At the center of this binding site sits an exposed lysine, flanked by an arginine and a tyrosine at one end of a helix. A long, positively charged side chain like this can reject a badly matched partner, yet its backbone remains open to hydrogen bonding. Acidic loops lie around it, so the surface is a patchwork of opposite charges.

The site belongs to Actin-binding Rho-activating protein, from Bilateria; the sequence used may be one domain of it. The binder is a nanobody, a single antibody domain that recognizes its target mainly through three loops, CDR1, CDR2 and CDR3. Every structure and every outcome described here was calculated by computer, not measured in a laboratory.

Target sequence: MRGKDAHAHIGKEMEELCLVIRNTGKKEQDGQVRITFKQLFDRYVTISNKLVGVLLRARKYGLVDFEGEMLWQGKDDSVVITLFEDKDYPGIS

Starting nanobody: QVQLVETGGGLVQPGGSLRLSCTASGFNVSTRRMTWYRQAPGKQRELVAVISADESFINYTDSVRGRFTISRDNTKNMVYLQMNSLKPEDTAVYYCNVGGGRSWGQGTQVTVSS

The two are predicted to dock like this:
């Protein structure tokens, strides 16, 4: 294990988020995984009110990205969440 | 609406330096991972440097590591790329972008030539 992983200090909640996105989303040609907020929320139905808080922290940390200052169920259902899986040197295409 | 404007490009001799600026509007860079890309004629756009919102993650493509420095100024909603020890191979149009976003500016041309 190389100095642990690249984000060894991200905590359990962010690690769980990344795993759920990885397992539920679609890996695209740029090597990143994408999922809509609705798809992710539906997967998180039993952990409901923490998802948005974890997403906002993960975005600040650089693990995910999405548009907007907040995510509201319904209103933001179609917002795409991107998980960055590689070293941020994707093979682009 | 999201807009990104790159400035600071120009013609420079090998070994020279340039500082590129990216001005963002329509969103706050302070919460977003920001990236510089470049594209030479006839080639695919390639990632150059990345910086997370909290700056806990900063990385570079191998060909520029040690020569280029990405930075951000969240109070000005700007991102920078300091380019030192420039080589002809660095000639390209440089673009900034937000996260996995699809909004591209016009870019700024960097030409390294004697």
């Amino acid at each position: 294990m190389r100095g642990k992983d690249a984000h060894a200090h991200i905590g359990k909640e962010m690690e769980e988020l990344c795993l759920v996105i990885r397992n539920t989303g679609k890996k695209e040609q740029d090597g990143q995984v994408r999922i809509t907020f609705k798809q992710l929320f539906d997967r998180y139905v039993t952990i409901s009110n923490k998802l948005v808080g974890v997403l906002l922290r993960a975005r600040k940390y650089g693990l995910v990205d999405f548009e907007g200052e907040m995510l509201w169920q319904g209103k933001d259902d179609s917002v795409v969440i991107t998980l960055f899986e590689d070293k941020d040197y994707p093979g682009i295409s | 609406q999201v807009q990104l404007v790159e400035t600071g490009g120009g013609l420079v001799q090998p070994g020279g330096s340039l500082r590129l600026s990216c001005t963002a509007s329509g969103f706050n860079v302070s919460t977003r991972r920001m990236t510089w890309y470049r594209q030479a004629p006839g080639k695919q756009r390639e990632l150059v440097a990345v910086i997370s919102a909290d700056e806990s993650f900063i990385n570079y493509t191998d060909s520029v590591r040690g020569r280029f420095t990405i930075s951000r100024d969240n109070t000005k909603n700007m991102v920078y790329l300091q380019m030192n020890s420039l080589k002809p191979e660095d000639t390209a149009v440089y673009y900034c972008n937000v996260g996995g976003g699809r909004s591209w500016g016009q870019g700024t041309q960097v030409t390294v030539s004697s």

Residues are numbered sequentially along each chain, so the nanobody numbers do not follow an antibody scheme.

The lysine is target Lys60, between Arg59 and Tyr61. In the starting model, binder Ala53 and Asp54, in CDR2, paired with it backbone to backbone. In CDR1, binder Arg32 formed a salt bridge with target Asp65, while Arg33 formed one with Asp88 and hydrogen-bonded to the backbone of Gly62. Binder Phe57, in CDR2, lay against target His7 and Asp88. Each round below tested one or two mutations on the baseline, meaning the best design so far.

## Round 1: Ala53 to Val

Binder Ala53 to Val, in CDR2, sent computed binding down sharply, and the baseline stayed as it was. Ala53 had rested on target Lys60 and shared a backbone-to-backbone hydrogen bond with it. With Val53 the complex could not be placed reliably, so no new contacts can be read. The bulkier side chain may have been too large for this close approach.

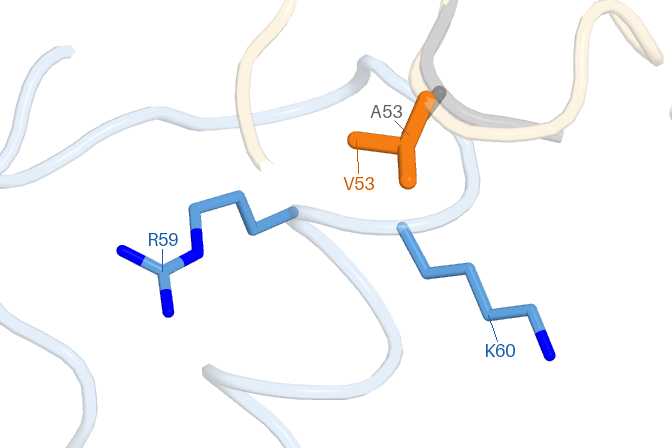
Ala53 to Val on the binder, with the old side chain in gray, the new one in orange and target residues Arg59 and Lys60 in blue. Dashes in these pictures mark polar contacts in a single prediction; the text goes by what most predictions agree on, which may be fewer bonds.

## Round 2: Asp54 to Arg

Next door in CDR2, binder Asp54 to Arg also brought a large drop in computed binding, so the baseline was kept. The backbone pairing with target Lys60 survived, but the side chain now lay against Tyr61 instead of Lys60. Arginine put a positive charge near a positively charged lysine, and repulsion between them probably contributed.

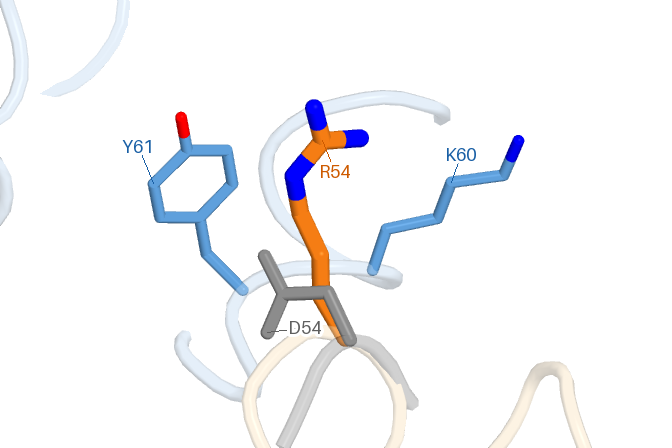
Asp54 to Arg on the binder, shown with target residues Lys60 and Tyr61.

## Round 3: Thr31 to Ile

With binder Thr31 to Ile, in CDR1, computed binding went up, and the mutation was carried into the baseline. Thr31 had made only faint contact with target Arg59 and Lys60. Ile31 settled against Arg59 and Glu69, and its backbone hydrogen-bonded to Arg59. The whole pose shifted as well. The larger nonpolar side chain probably helped by covering more of the target, including the carbon-rich parts of those charged residues.

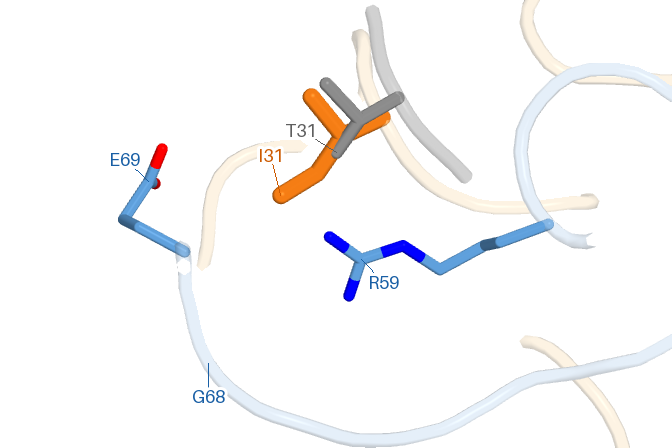
Thr31 to Ile on the binder, shown with target residues Arg59, Gly68 and Glu69.

## Round 4: Val29 to Ile and Ala53 to Gly

This round paired binder Val29 to Ile, in CDR1, with Ala53 to Gly, in CDR2. Computed binding went down, and neither mutation was kept. Residue 29 had no steady contact with the target before or after. At position 53, however, the backbone bond to target Lys60 and the contact with its side chain both disappeared, as did the bond from Ile31 to Arg59. Glycine's flexibility may have loosened the loop, but the two mutations were not tested apart here.

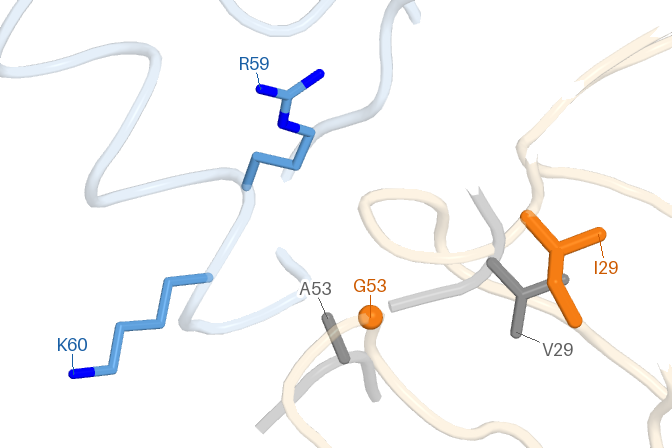
Ala53 to Gly and Val29 to Ile on the binder, shown with target residues Arg59 and Lys60.

## Round 5: Arg32 to Lys

Binder Arg32 to Lys, in CDR1, kept the positive charge, yet computed binding fell a long way and the baseline was unchanged. Arg32 had formed a salt bridge with target Asp65 and a hydrogen bond to the backbone of Phe66, while lying against Arg59 despite the like charge. The lysine version gave no dependable pose. Arginine can form more hydrogen bonds at once than lysine, which may be why charge alone was not enough.

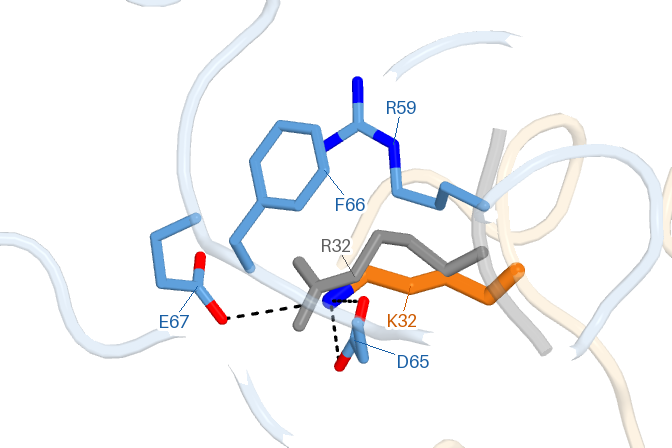
Arg32 to Lys on the binder, shown with target residues Arg59, Asp65, Phe66 and Glu67.

## Round 6: Asn28 to Gly

Computed binding went down with binder Asn28 to Gly, in CDR1, and the baseline stood. Asn28 had only brushed target Glu69, and Gly28 made no steady contact at all. Losing a polar side chain beside an acidic residue may have mattered, although so light a contact explains the result only in part.

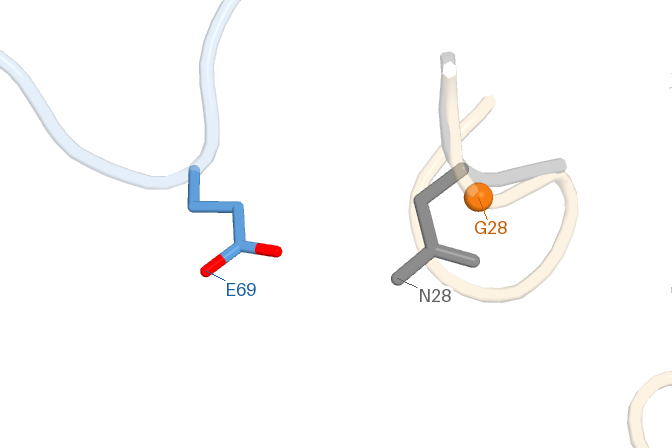
Asn28 to Gly on the binder, shown with target residue Glu69.

## Round 7: Phe57 to Asp

Binder Phe57 to Asp, in CDR2, caused a steep fall in computed binding and was not kept. In the baseline of that round, Phe57 touched target Tyr61, Lys87, Asp88 and Tyr89 lightly. No trustworthy pose came back for Asp57. The mutation replaced a broad aromatic ring with a negative charge close to Asp88, so lost nonpolar surface and charge repulsion are both plausible causes.

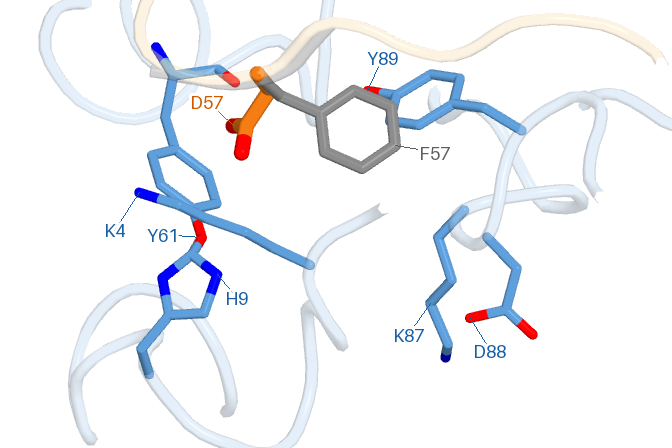
Phe57 to Asp on the binder, with the variant laid onto the earlier design's pose and target residues Lys4, His9, Tyr61, Lys87, Asp88 and Tyr89 drawn.

## Round 8: Gly99 to Arg

Binder Gly99 to Arg, in CDR3, lowered computed binding greatly, leaving the baseline in place. Gly99 had lain close to target Asp65 and Phe84 with little real contact. Arg99 formed salt bridges with Asp30 and Asp88 and lay against Gln32, Phe84 and Asp88. Elsewhere, Asn28 gained a hydrogen bond to Glu69, and Thr61 met Pro90. But the pose moved, and Ala53 lost its backbone bond to Lys60. The long side chain probably needed more room than the original arrangement allowed.

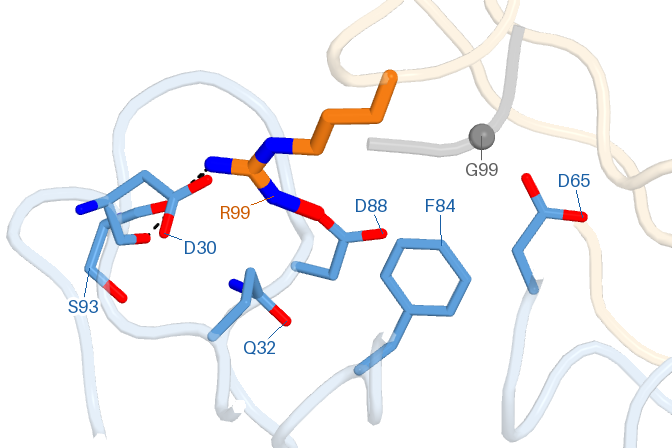
Gly99 to Arg on the binder, shown with target residues Asp30, Gln32, Asp65, Phe84, Asp88 and Ser93.

## Round 9: Asp54 to Asn

Binder Asp54 to Asn, in CDR2, raised computed binding and became part of the baseline. The backbone pairing with target Lys60 was retained, and Asn54 also rested against that lysine. As the pose shifted, binder Ser52 came against Tyr61 and Phe57 against Asp86. Asparagine is close to aspartate in size but uncharged. No salt bridge had been predicted between Asp54 and Lys60, so giving up the charge may have cost little.

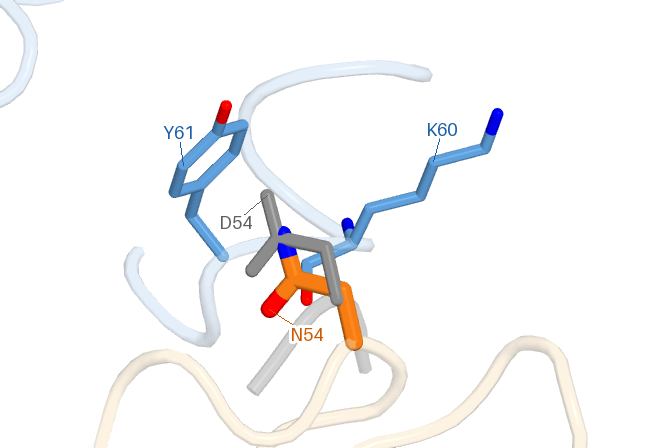
Asp54 to Asn on the binder, shown with target residues Lys60 and Tyr61.

## Round 10: Arg33 to Gly and Ser52 to Gly

Two side chains were removed together: binder Arg33 to Gly, in CDR1, and Ser52 to Gly, in CDR2. Computed binding dropped severely, and the baseline was retained. Arg33 had formed a salt bridge with target Asp86, bonded to the backbone of Gly62 and lain against Phe84. Gly33 kept only a backbone hydrogen bond, to Asp65. Ser52 gave up its contact with Tyr61. Loss of the arginine's charge is a likely factor, though the mutations were not separated.

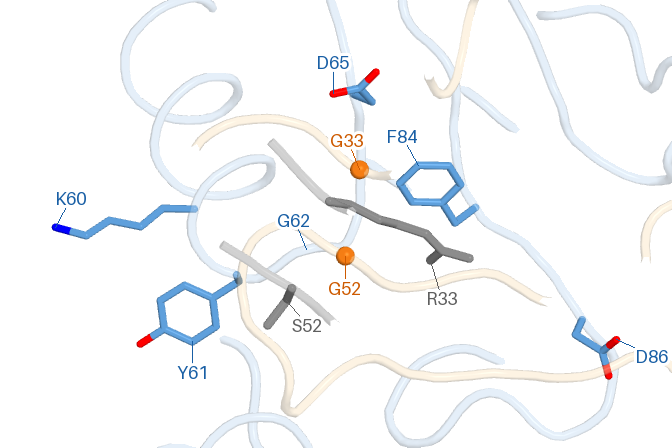
Arg33 to Gly and Ser52 to Gly on the binder, shown with target residues Lys60, Tyr61, Gly62, Asp65, Phe84 and Asp86.

## Round 11: Gly99 to Tyr

With binder Gly99 to Tyr, in CDR3, computed binding was much lower, and the baseline did not change. Tyr99 made contacts of its own, a hydrogen bond to target Arg34 and a surface against Phe84. The pose shifted, however. Ile31 lost its backbone bond to Arg59 and its contact with Glu69, and Arg33 lost its bond to the backbone of Gly62. The ring's bulk may have pushed CDR1 out of place.

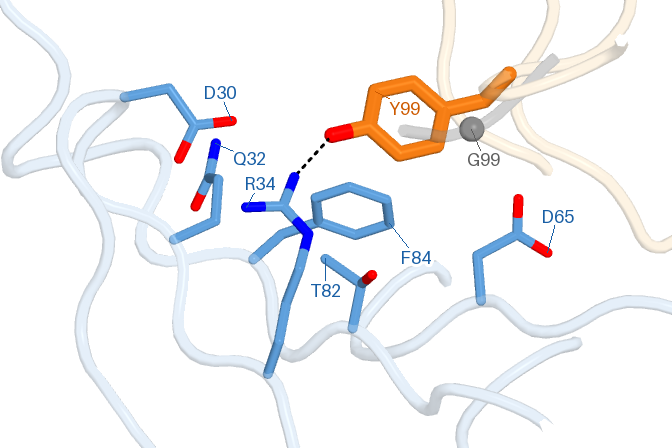
Gly99 to Tyr on the binder, shown with target residues Asp30, Gln32, Arg34, Asp65, Thr82 and Phe84.

## Round 12: Ala53 to Gly and Phe57 to Arg

Binder Ala53 to Gly and Phe57 to Arg, both in CDR2, together took computed binding far down, and the baseline held. Gly53 kept the backbone pairing with target Lys60 but not the side-chain contact. Phe57 had lain against Asp86 and Tyr89; Arg57 turned to Tyr61 and hydrogen-bonded to its backbone. Ile31 again lost its bond to Arg59. Replacing the aromatic ring may have weakened the contact with Tyr89, but the separate effects cannot be told.

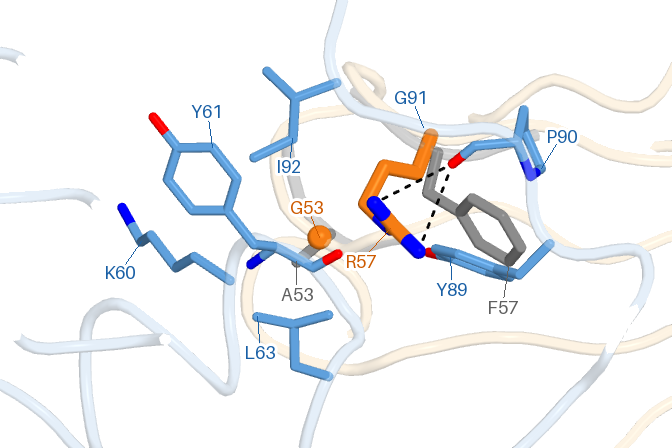
Phe57 to Arg and Ala53 to Gly on the binder, shown with target residues Lys60, Tyr61, Leu63, Tyr89, Pro90, Gly91 and Ile92.

## Round 13: Asn54 to Gly

Computed binding went down when binder Asn54, in CDR2, was changed to Gly, so Asn54 remained in the baseline. Gly54 kept only a trace of contact with target Lys60, and neighboring Ala53 lost its pairing with the lysine too. New contacts from Arg32 to Phe66 and from Arg33 to Asp65 did not make up the difference. Without a side chain, the loop may have been less well held.

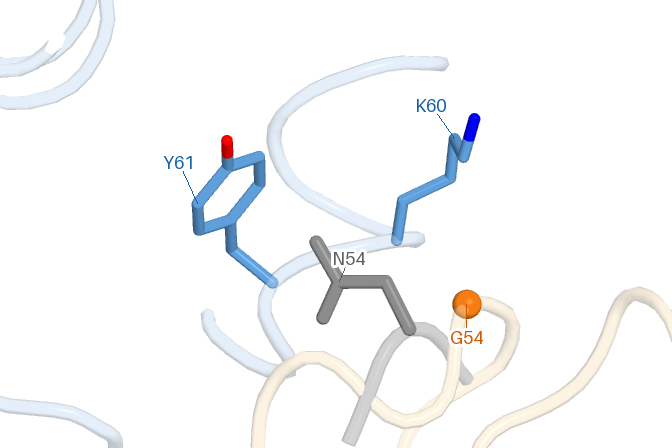
Asn54 to Gly on the binder, shown with target residues Lys60 and Tyr61.

## Round 14: Arg102 to Lys

Binder Arg102 to Lys, in CDR3, left computed binding about where it was, and the baseline was not updated. Neither side chain had a steady contact with the target, though Arg32 now lay against Arg59. A swap between two positively charged residues away from the interface would be expected to matter little.

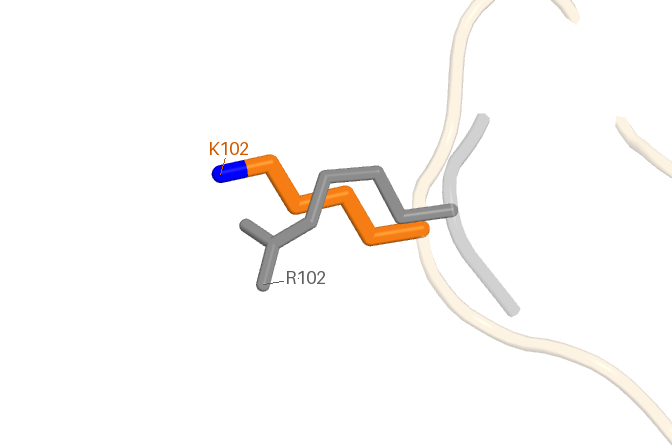
Arg102 to Lys on the binder, where no target residue is close enough to be drawn.

## Round 15: Asn28 to Val and Gly100 to Arg

Binder Asn28 to Val, in CDR1, was combined with Gly100 to Arg, in CDR3. Computed binding collapsed, and both mutations were dropped. Asn28 had been near target Glu69, and Gly100 near Arg34, Asp65 and Phe84, all lightly. The variant's pose was too uncertain to interpret. A bulky positive residue near Arg34 could be unfavorable, but nothing here separates it from the change at position 28.

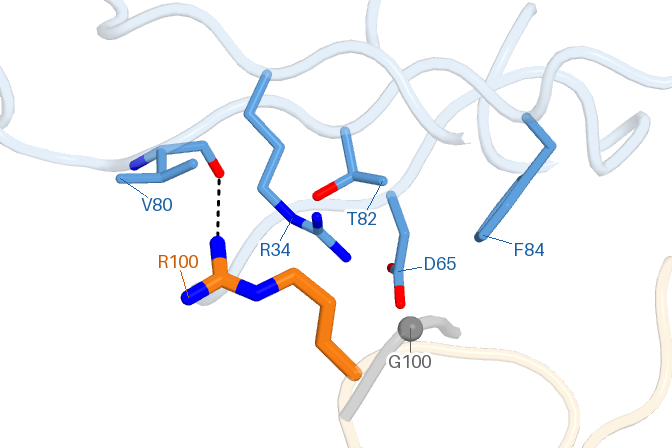
Gly100 to Arg on the binder, shown with target residues Arg34, Asp65, Val80, Thr82 and Phe84.

## Round 16: Phe57 to Leu

Binder Phe57 to Leu, in CDR2, made almost no difference to computed binding, and Phe57 stayed in the baseline. Phe57 had rested on target Asp86 and Tyr89, whereas Leu57 only skimmed Tyr61, Gly62 and Asp88 in a shifted pose. Leucine is also large and nonpolar, which may be why the change was tolerated, though the thinner contacts alone would not have suggested it.

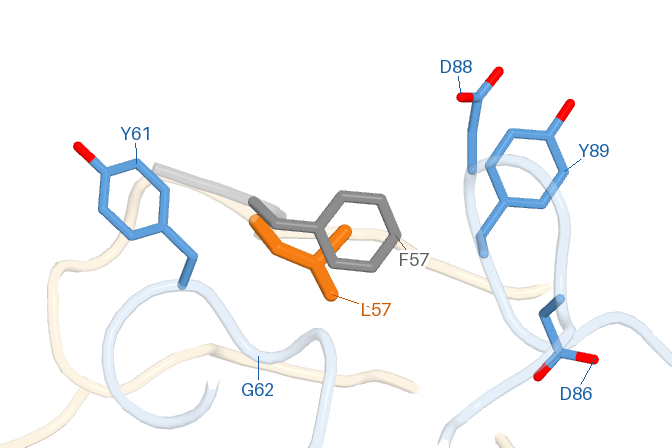
Phe57 to Leu on the binder, shown with target residues Tyr61, Gly62, Asp86, Asp88 and Tyr89.

## Round 17: Gly99 to Asp

Binder Gly99 to Asp, in CDR3, reduced computed binding, and the baseline remained. Position 99 stayed in slight contact with target Asp65 and Phe84, just as before, so the contacts do not explain the loss. One possibility is repulsion between the new negative charge and Asp65.

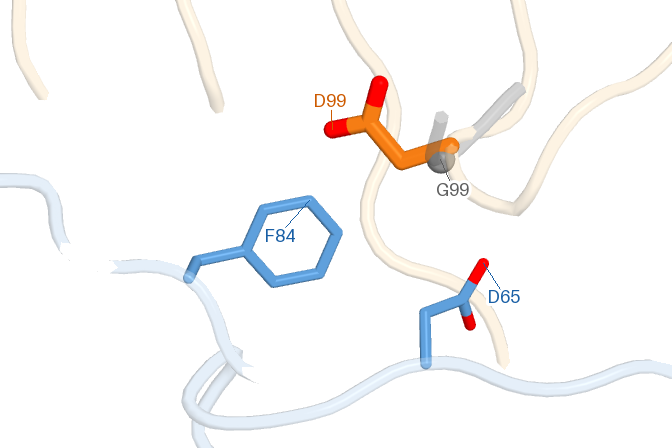
Gly99 to Asp on the binder, shown with target residues Asp65 and Phe84.

## Round 18: Phe57 to Val

For binder Phe57 to Val, in CDR2, computed binding went down and the baseline was kept. Val57 still lay against target Tyr89 but no longer against Asp86. Arg33 and Val50 gained contact with Tyr89, and Arg32 with Arg59, without compensating. Valine is nonpolar but smaller than phenylalanine or leucine, so it probably covered too little surface.

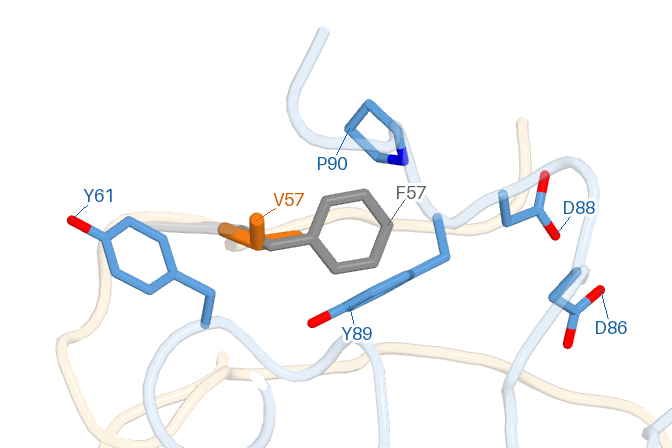
Phe57 to Val on the binder, shown with target residues Tyr61, Asp86, Asp88, Tyr89 and Pro90.

## Round 19: Ser56 to Tyr and Arg102 to Lys

Binder Ser56 to Tyr, in CDR2, was joined with Arg102 to Lys, in CDR3. Computed binding went up, and both mutations entered the baseline. Ser56 had touched only target Tyr61. Tyr56 lay against Tyr61, Tyr89 and Pro90, and its side chain hydrogen-bonded to the backbone of Pro90. Residue 102 still had no steady contact, and its mutation alone had changed little on the same baseline, so the gain probably came mostly from the tyrosine's broad aromatic surface.

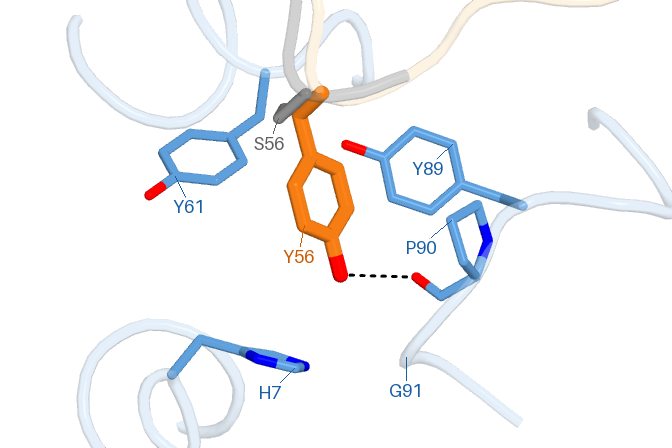
Ser56 to Tyr on the binder, shown with target residues His7, Tyr61, Tyr89, Pro90 and Gly91.

## The design that emerged

The best design overall was the Round 19 variant, carrying Thr31 to Ile, Asp54 to Asn, Ser56 to Tyr and Arg102 to Lys. Its computed binding was far above that of the starting nanobody, and its modelled interface was confident. Whether it binds in reality is unknown.

Final nanobody: QVQLVETGGGLVQPGGSLRLSCTASGFNVSIRRMTWYRQAPGKQRELVAVISANEYFINYTDSVRGRFTISRDNTKNMVYLQMNSLKPEDTAVYYCNVGGGKSWGQGTQVTVSS

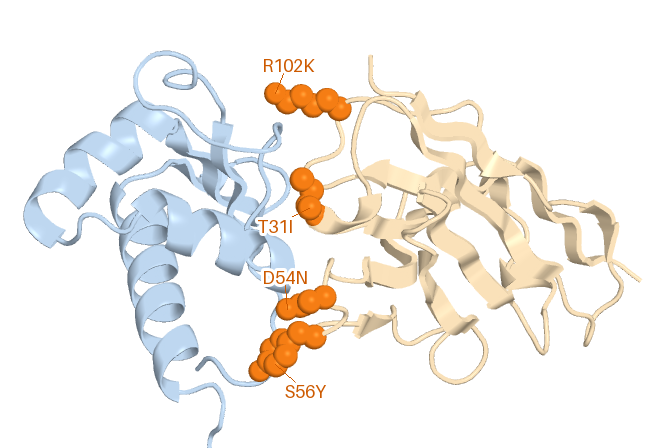
The whole final complex, with the target in pale blue, the binder in pale orange and the side chains that differ from the start as orange spheres.

## What this target wants from a binder

The predictions favored a CDR2 that stays close to target Lys60. Binder position 53 needs a small residue: alanine served, valine did badly, and glycine appeared only in losing pairs, so its own effect is unsettled. At position 54, a neutral, polar asparagine did better than aspartate, glycine or arginine.

Farther along CDR2, position 56 favored a tyrosine that can cover Tyr61, Tyr89 and Pro90. Position 57 called for a large nonpolar side chain. Phenylalanine and leucine were about equal, valine was weaker, and aspartate was much worse; arginine also lost, but alongside another mutation.

In CDR1, isoleucine at position 31 suited the surface around Arg59 and Glu69. Arginine at 32 matched Asp65 and the backbone of Phe66, and lysine was a poor substitute. Arginine at 33 appears valuable for its contacts with Asp86 and Gly62, although it was removed only together with Ser52. Asparagine at 28 was modestly preferred to glycine.

In CDR3, glycine at 99 was best left alone: arginine, tyrosine and aspartate all lowered computed binding, even where they made new contacts. Gly100 is less certain, having been changed only in a pair. Position 102 tolerated either arginine or lysine. The broader caution is to avoid bulk where the loops lie close to the target, and to distrust a new contact that displaces the pairing with Lys60 or the CDR1 contacts.